Designing a small binder for a Leptospira coiled coil protein

How does a small protein grip a surface that mixes helices, an extended strand and many charged side chains? The strand offers backbone hydrogen bonds, while the helices present hydrophobic patches among lysines, arginines and glutamates that are costly to bury without partners. This is the problem posed by the myotonic dystrophy protein kinase coiled coil domain-containing protein from Leptospira. All structures and outcomes here are computed rather than measured, and real binding may differ.

The target sequence, possibly one domain of the protein: MNRERRGYPHEFKIESVKRYLENGRRAKYTADELGIPESTLREWRDKYMTEIKKETSPVTVKQGKKEFESILKEKEKRIQQLEEEVQILKKSIGIFTKDSRQK

The starting binder, with 72 residues: SDEVELTIYSDKVSEDTILAILRSIFEAIESDPKASRYNFIVRAEGENWWVEITRDDDGTSTAEAYLLSPPQ

Predicted complex (target, then binder):
């Protein structure tokens, strides 16, 4: 027999709503996982969601599509450059290992 | 027009994960440009993120991302 009604600690209510978010906002699934009524979890969500969002220190990014495509293009160039550098290093290693094995 | 404001509810998120989420957002909008709402999971750097998008009347989009726990 678990504690019920408003007897749940405040911390448990907060953690329950965080779990709901982590589960992809699946209220029924999360309530079943926690052993509480789904309606109780939804009430806690409504009551505590703003507080939880403030606690998380969110990262906000504003991004246009054209600028994003340019960012991706630049990273692709860098990847290609690094891949070329790796090929040069692999060739150097191969030269050393061939010399070693000729003994 | 083709702008997204993304809010990620995590205090530790890498640039690569942010780029992966943004890529998925733009792909989702392109694949179904008539929808006003989207939601999906993005896998990045070994973690799963729940993403929700709402398109505004002016063609901009607001998106939220939440870190998911691994399945048990």
């Amino acid at each position: 027999m678990n504690r019920e009604r408003r007897g749940y600690p405040h911390e448990f209510k907060i953690e329950s709503v965080k779990r709901y978010l982590e589960n992809g906002r699946r209220a029924k699934y999360t309530a079943d996982e926690l052993g509480i009524p789904e309606s109780t979890l939804r009430e806690w969500r409504d009551k505590y969601m703003t507080e939880i969002k403030k606690e998380t220190s969110p990262v906000t990014v504003k991004q246009g599509k054209k600028e994003f495509e340019s960012i991706l293009k630049e990273k692709e160039k860098r990847i290609q450059q690094l891949e070329e550098e790796v090929q040069i290093l692999k060739k150097s290693i191969g030269i050393f290992t061939k010399d070693s094995r000729q003994k | 027009s083709d702008e997204v404001e993304l809010t990620i509810y995590s205090d530790k998120v890498s640039e690569d994960t942010i780029l992966a989420i943004l890529r998925s957002i733009f792909e989702a909008i392109e694949s179904d440009p008539k929808a006003s709402r989207y939601n999906f999971i993005v896998r990045a750097e070994g973690e799963n993120w729940w993403v929700e998008i709402t398109r505004d009347d002016d063609g901009t989009s607001t998106a939220e991302a939440y870190l998911l726990s691994p399945p048990q």

The binder's first strand pairs with the target's strand, its helix lies against target Phe68, and its later strands reach target Leu21 and Arg25. Each trial mutates the template, meaning the best binder so far.

What happens with S10G, in the loop after the first strand? It is computed to be favorable and joins the template. The serine only grazes target Thr56 through Val59, and glycine grazes less of that stretch. Elsewhere, binder Ile41, Trp50 and Tyr66 gain packing on target Glu22, Leu21 and Met49, respectively, although Tyr66 loses its hydrogen bond to target Arg25 and some packing near the loop goes. A more flexible loop may let the binder settle differently.

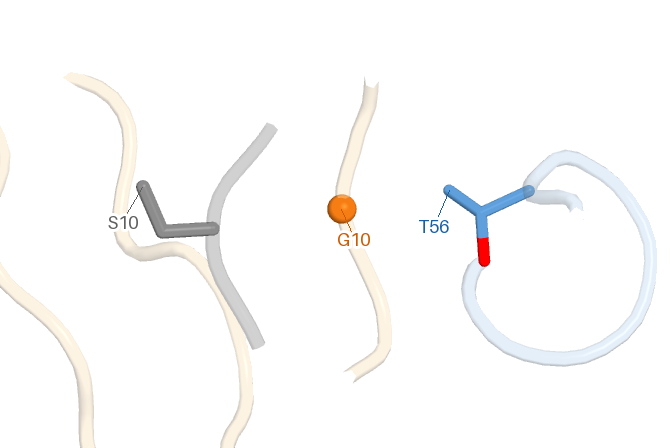
S10G near target Thr56, with the old side chain gray, the new one orange and target residues blue. Each close-up shows one of several predicted models, with close polar atoms joined by dashes; some don't hold up in repeat predictions, and the text doesn't count them.

How does K12G fare in the same loop? The computed effect is neutral, and the template keeps Lys12. Neither residue holds a steady contact with the target, so this side chain seems to matter little.

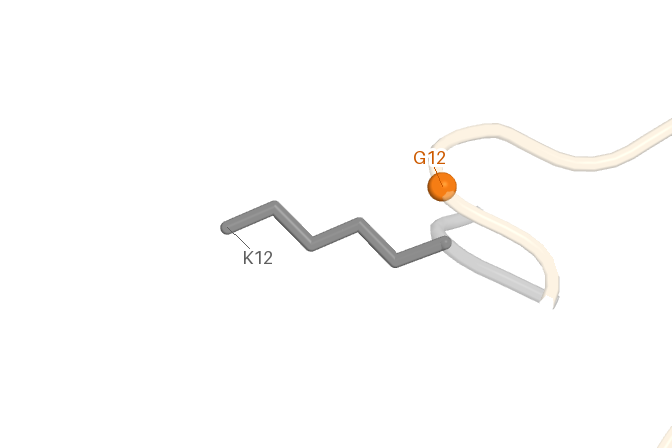
K12G, with no target residue close enough to draw.

What about E3D+Y9E, both in the first strand? The pair is computed to be strongly unfavorable. Binder Asp3 packs on target Lys62, which Glu3 only brushed. Binder Glu9 keeps the tyrosine's contact with target Pro58 but loses Lys53, and binder Asp2 loses its backbone hydrogen bond to target Lys65. Removing the ring is a plausible cause, but the mutations are not tested separately.

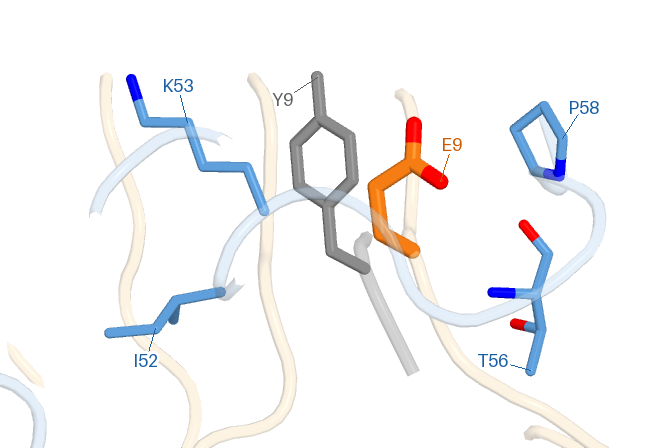
Y9E with target Ile52, Lys53, Thr56 and Pro58.

What does L22Y do in the binder's helix? The outcome is computed to be highly unfavorable, and the binder can no longer be placed with confidence. Leu22 packs against target Gln63 and Phe68, where a longer, rigid ring with a polar tip probably does not fit.

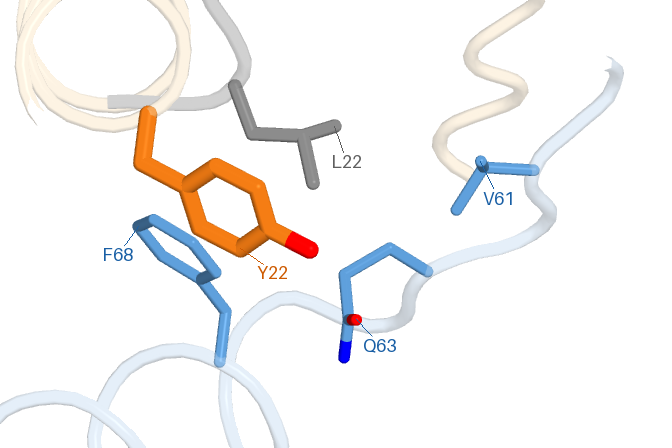
L22Y laid onto the earlier design's pose, with target Val61, Gln63 and Phe68.

How does I8K+L67F turn out? It is computed to be very unfavorable, leaving no reliable binding arrangement. Binder Ile8 pairs through its backbone with target Val59, while binder Leu67, in the fourth strand, just skims target Tyr48 and Ile52. A charge in the pairing strand or extra bulk at 67 could be responsible.

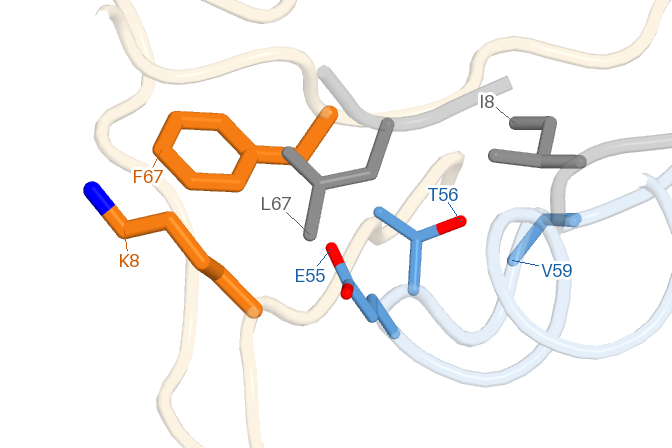
I8K+L67F with target Glu55, Thr56 and Val59.

And L6Y, in the middle of the first strand? This is computed to be strongly unfavorable, with no dependable pose. Binder Leu6 hydrogen bonds through its backbone to target Val61. Tyrosine has the same backbone groups, so its bulk presumably disturbs the packing that holds the strands together.

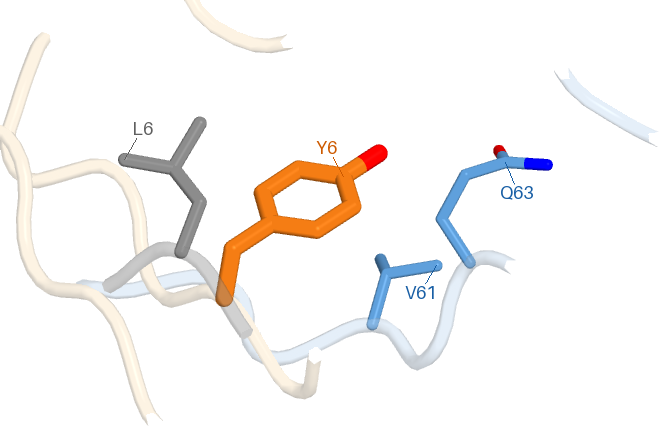
L6Y with target Val61 and Gln63.

What follows from R23K in the helix? The computed outcome is essentially unchanged, and the template retains arginine. Both long, positively charged side chains rest on target Phe68, suggesting that either can cover the ring.

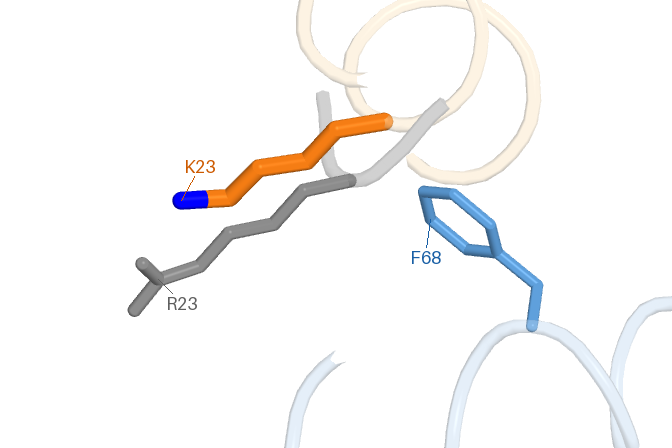
R23K with target Phe68.

How does position 22 respond to L22I? The mutation is computed to be neutral and is not adopted. Isoleucine keeps leucine's packing on target Gln63 and Phe68. Taken with the tyrosine result, this suggests a space suited to a medium aliphatic side chain.

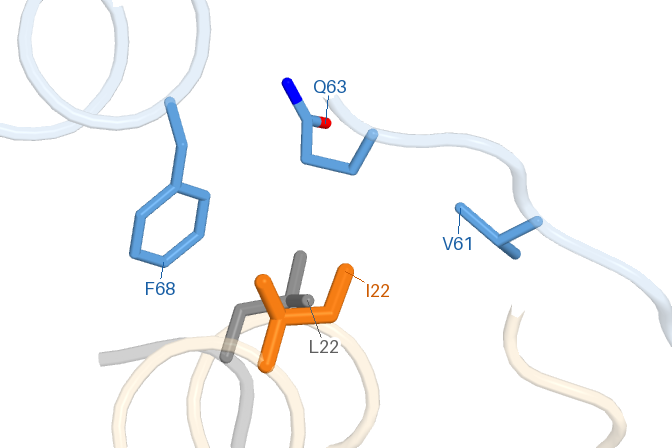
L22I with target Val61, Gln63 and Phe68.

What comes of V13P+L19I? Together they make little computed difference, so the template stands. In the loop, binder Pro13 reaches target Val59, which Val13 no longer contacts steadily. In the helix, binder Ile19 packs on target Phe68 and Lys75 just as leucine does. An added contact need not improve a design.

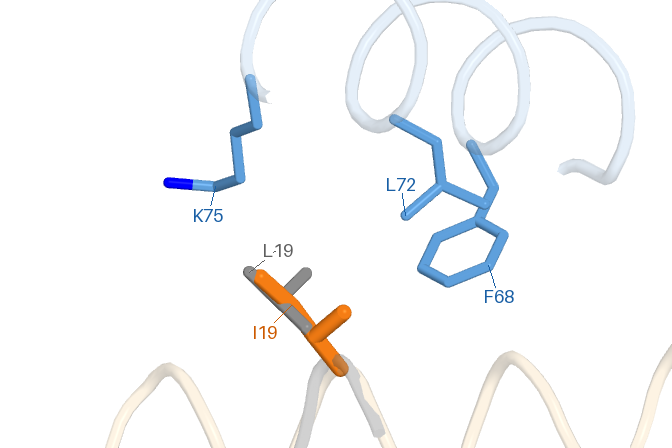
L19I with target Phe68, Leu72 and Lys75.

What is the effect of S69G, in the fourth strand? It is computed to be neutral and is set aside. In this template Ser69 only brushes target Lys18, so little is lost when glycine makes no steady contact.

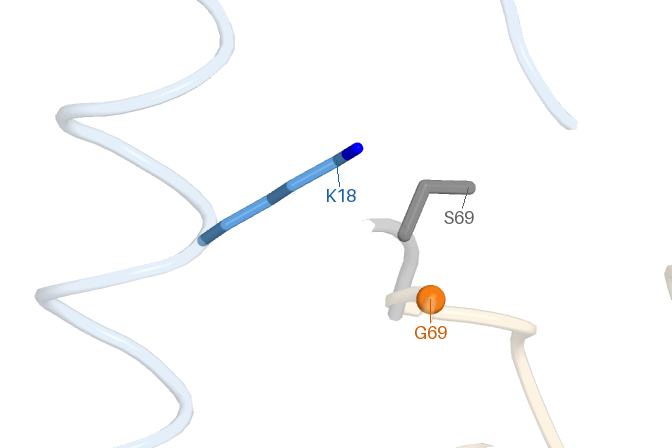
S69G with target Lys18.

And W50A+S69G? The combination is computed to be favorable, and both mutations enter the template. In the third strand, binder Trp50 packs on target Leu21 and Arg25, whereas alanine keeps only Leu21. Gly69 again has no steady partner. Binder Asn39 now reaches target Gly24, and binder Glu64 forms a salt bridge with target Arg25. Since S69G alone is neutral, W50A is the likely source of the gain, perhaps by freeing that arginine to meet the glutamate.

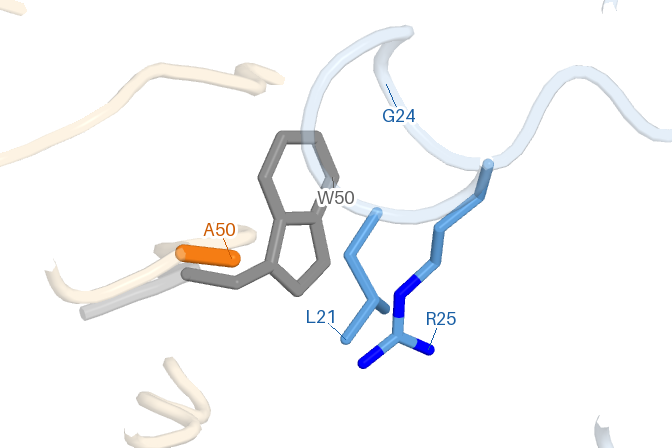
W50A with target Leu21, Gly24 and Arg25.

What does Y9L do to the first strand's contacts? It is computed to be unfavorable, so Tyr9 stays. The tyrosine spans target Ile52, Lys53 and Pro58, while leucine trades Ile52 for Glu55. Binder Glu64 also loses its salt bridge to target Arg25, and new polar contacts elsewhere do not compensate. A broad ring appears to suit this spot better, consistent with the earlier glutamate variant.

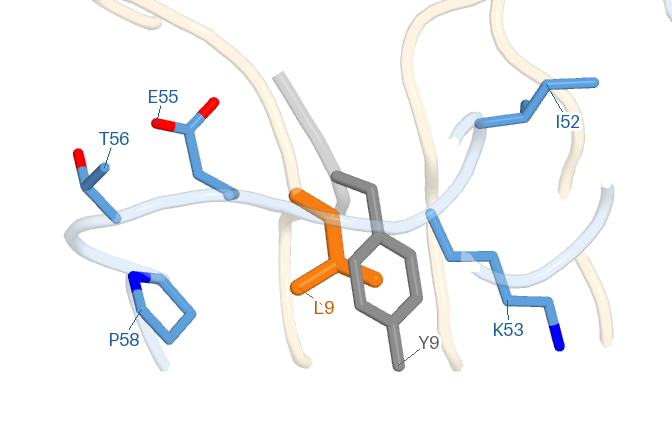
Y9L with target Ile52, Lys53, Glu55, Thr56 and Pro58.

How does I41N fare in the second strand? The change is computed to be favorable and is carried forward. Isoleucine simply packs on target Glu22. Asparagine keeps that contact and adds a hydrogen bond to the same residue's backbone, so the gain probably comes from giving a polar group a partner.

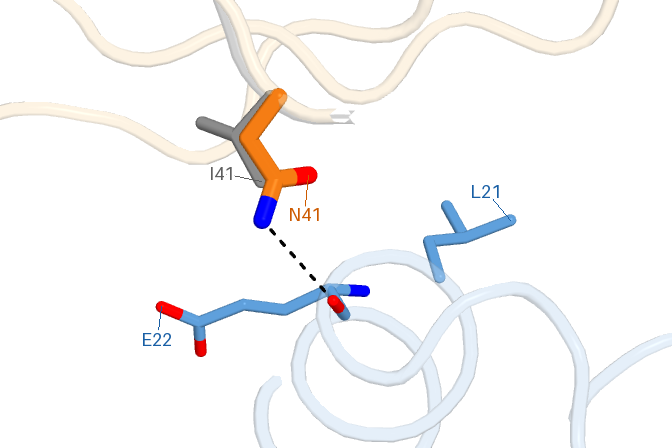
I41N with target Leu21 and Glu22.

What happens when Y66F removes a hydroxyl from the fourth strand? The result is computed to be severely unfavorable, and the pose becomes uncertain. Binder Tyr66 packs on target Leu21 and Met49, which phenylalanine should also be able to do. The hydroxyl seems important, but the template's contacts do not explain why.

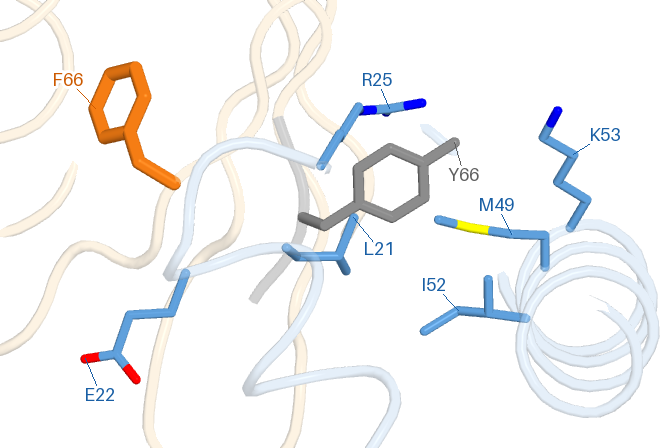
Y66F laid onto the earlier design's pose, with target Leu21, Glu22, Arg25, Met49, Ile52 and Lys53.

What about N39Y, in the second strand? Its computed effect is negligible, and Asn39 remains. Tyrosine keeps the contact with target Gly24 and adds packing on target Arg25, but binder Glu64 loses its salt bridge to that arginine. The gain and loss may cancel.

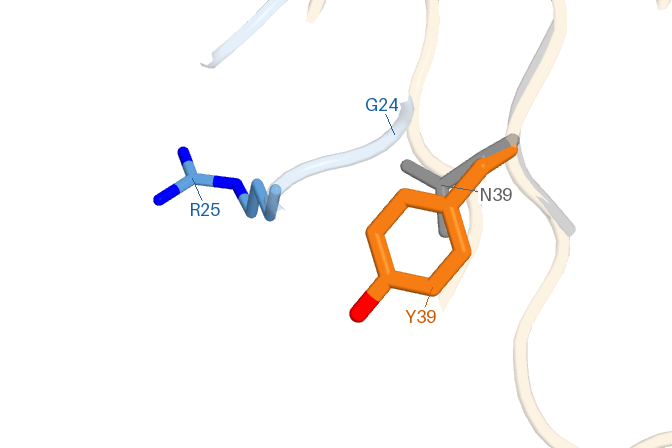
N39Y with target Gly24 and Arg25.

How does A50L turn out? It is computed to be strongly unfavorable, with no trustworthy placement of the binder. Binder Ala50 sits against target Leu21. Size alone cannot explain the result, since earlier templates accommodate tryptophan here. Leucine's branched shape may fit poorly in the present arrangement.

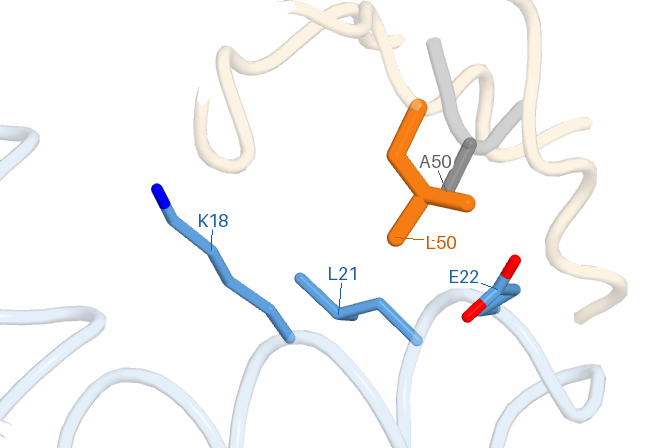
A50L laid onto the earlier design's pose, with target Lys18, Leu21 and Glu22.

What does D2N do near the binder's amino terminus? It is computed to be neutral, leaving the template as it is. Asp2 forms a backbone hydrogen bond with target Lys65, whereas asparagine only grazes target Gln63 through Lys65. This end of the strand pairing appears able to loosen at little cost.

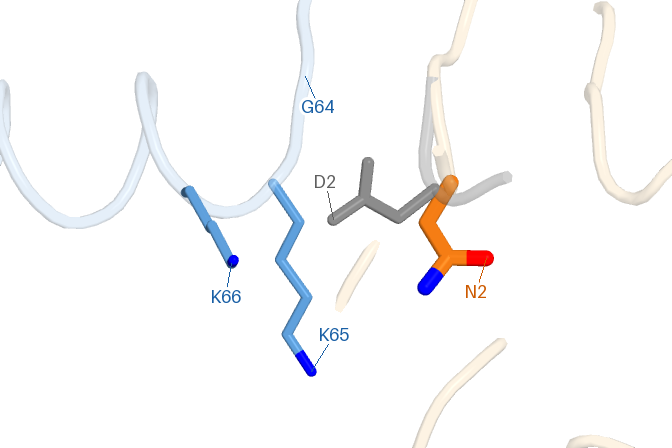
D2N with target Gly64, Lys65 and Lys66.

The best design overall carries S10G+I41N+W50A+S69G. It is computed to be far more favorable than the start, with a confidently predicted interface.

Its sequence: SDEVELTIYGDKVSEDTILAILRSIFEAIESDPKASRYNFNVRAEGENWAVEITRDDDGTSTAEAYLLGPPQ

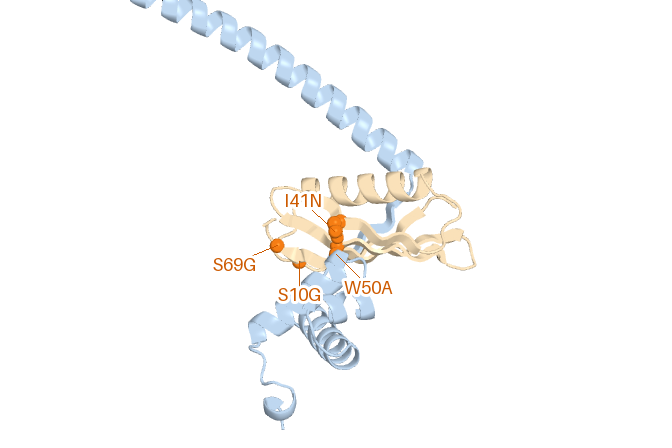
The final complex, with the target pale blue, the binder pale orange and side chains that differ from the start as orange spheres.

So what does this target want? The predictions favor a binder strand whose Val4, Leu6 and Ile8 pair with the backbone of target Gln63, Val61 and Val59, followed by tyrosine at 9 against target Ile52, Lys53 and Pro58, and glycine at 10. In the binder's helix, they favor medium aliphatic residues at 19 and 22 and arginine or lysine at 23, which join Phe26 around target Phe68. Binder Glu15 and Glu30 form salt bridges with target Lys75 and Lys65.

On the binder's later strands, the predictions favor alanine at 50 and tyrosine at 66 against target Leu21, asparagine at 41 for the backbone of target Glu22, and room for binder Glu52 and Glu64 to meet target Arg25. They weigh against tyrosine at binder positions 6 or 22, leucine at 9 or 50, phenylalanine at 66, and the pairs E3D+Y9E and I8K+L67F.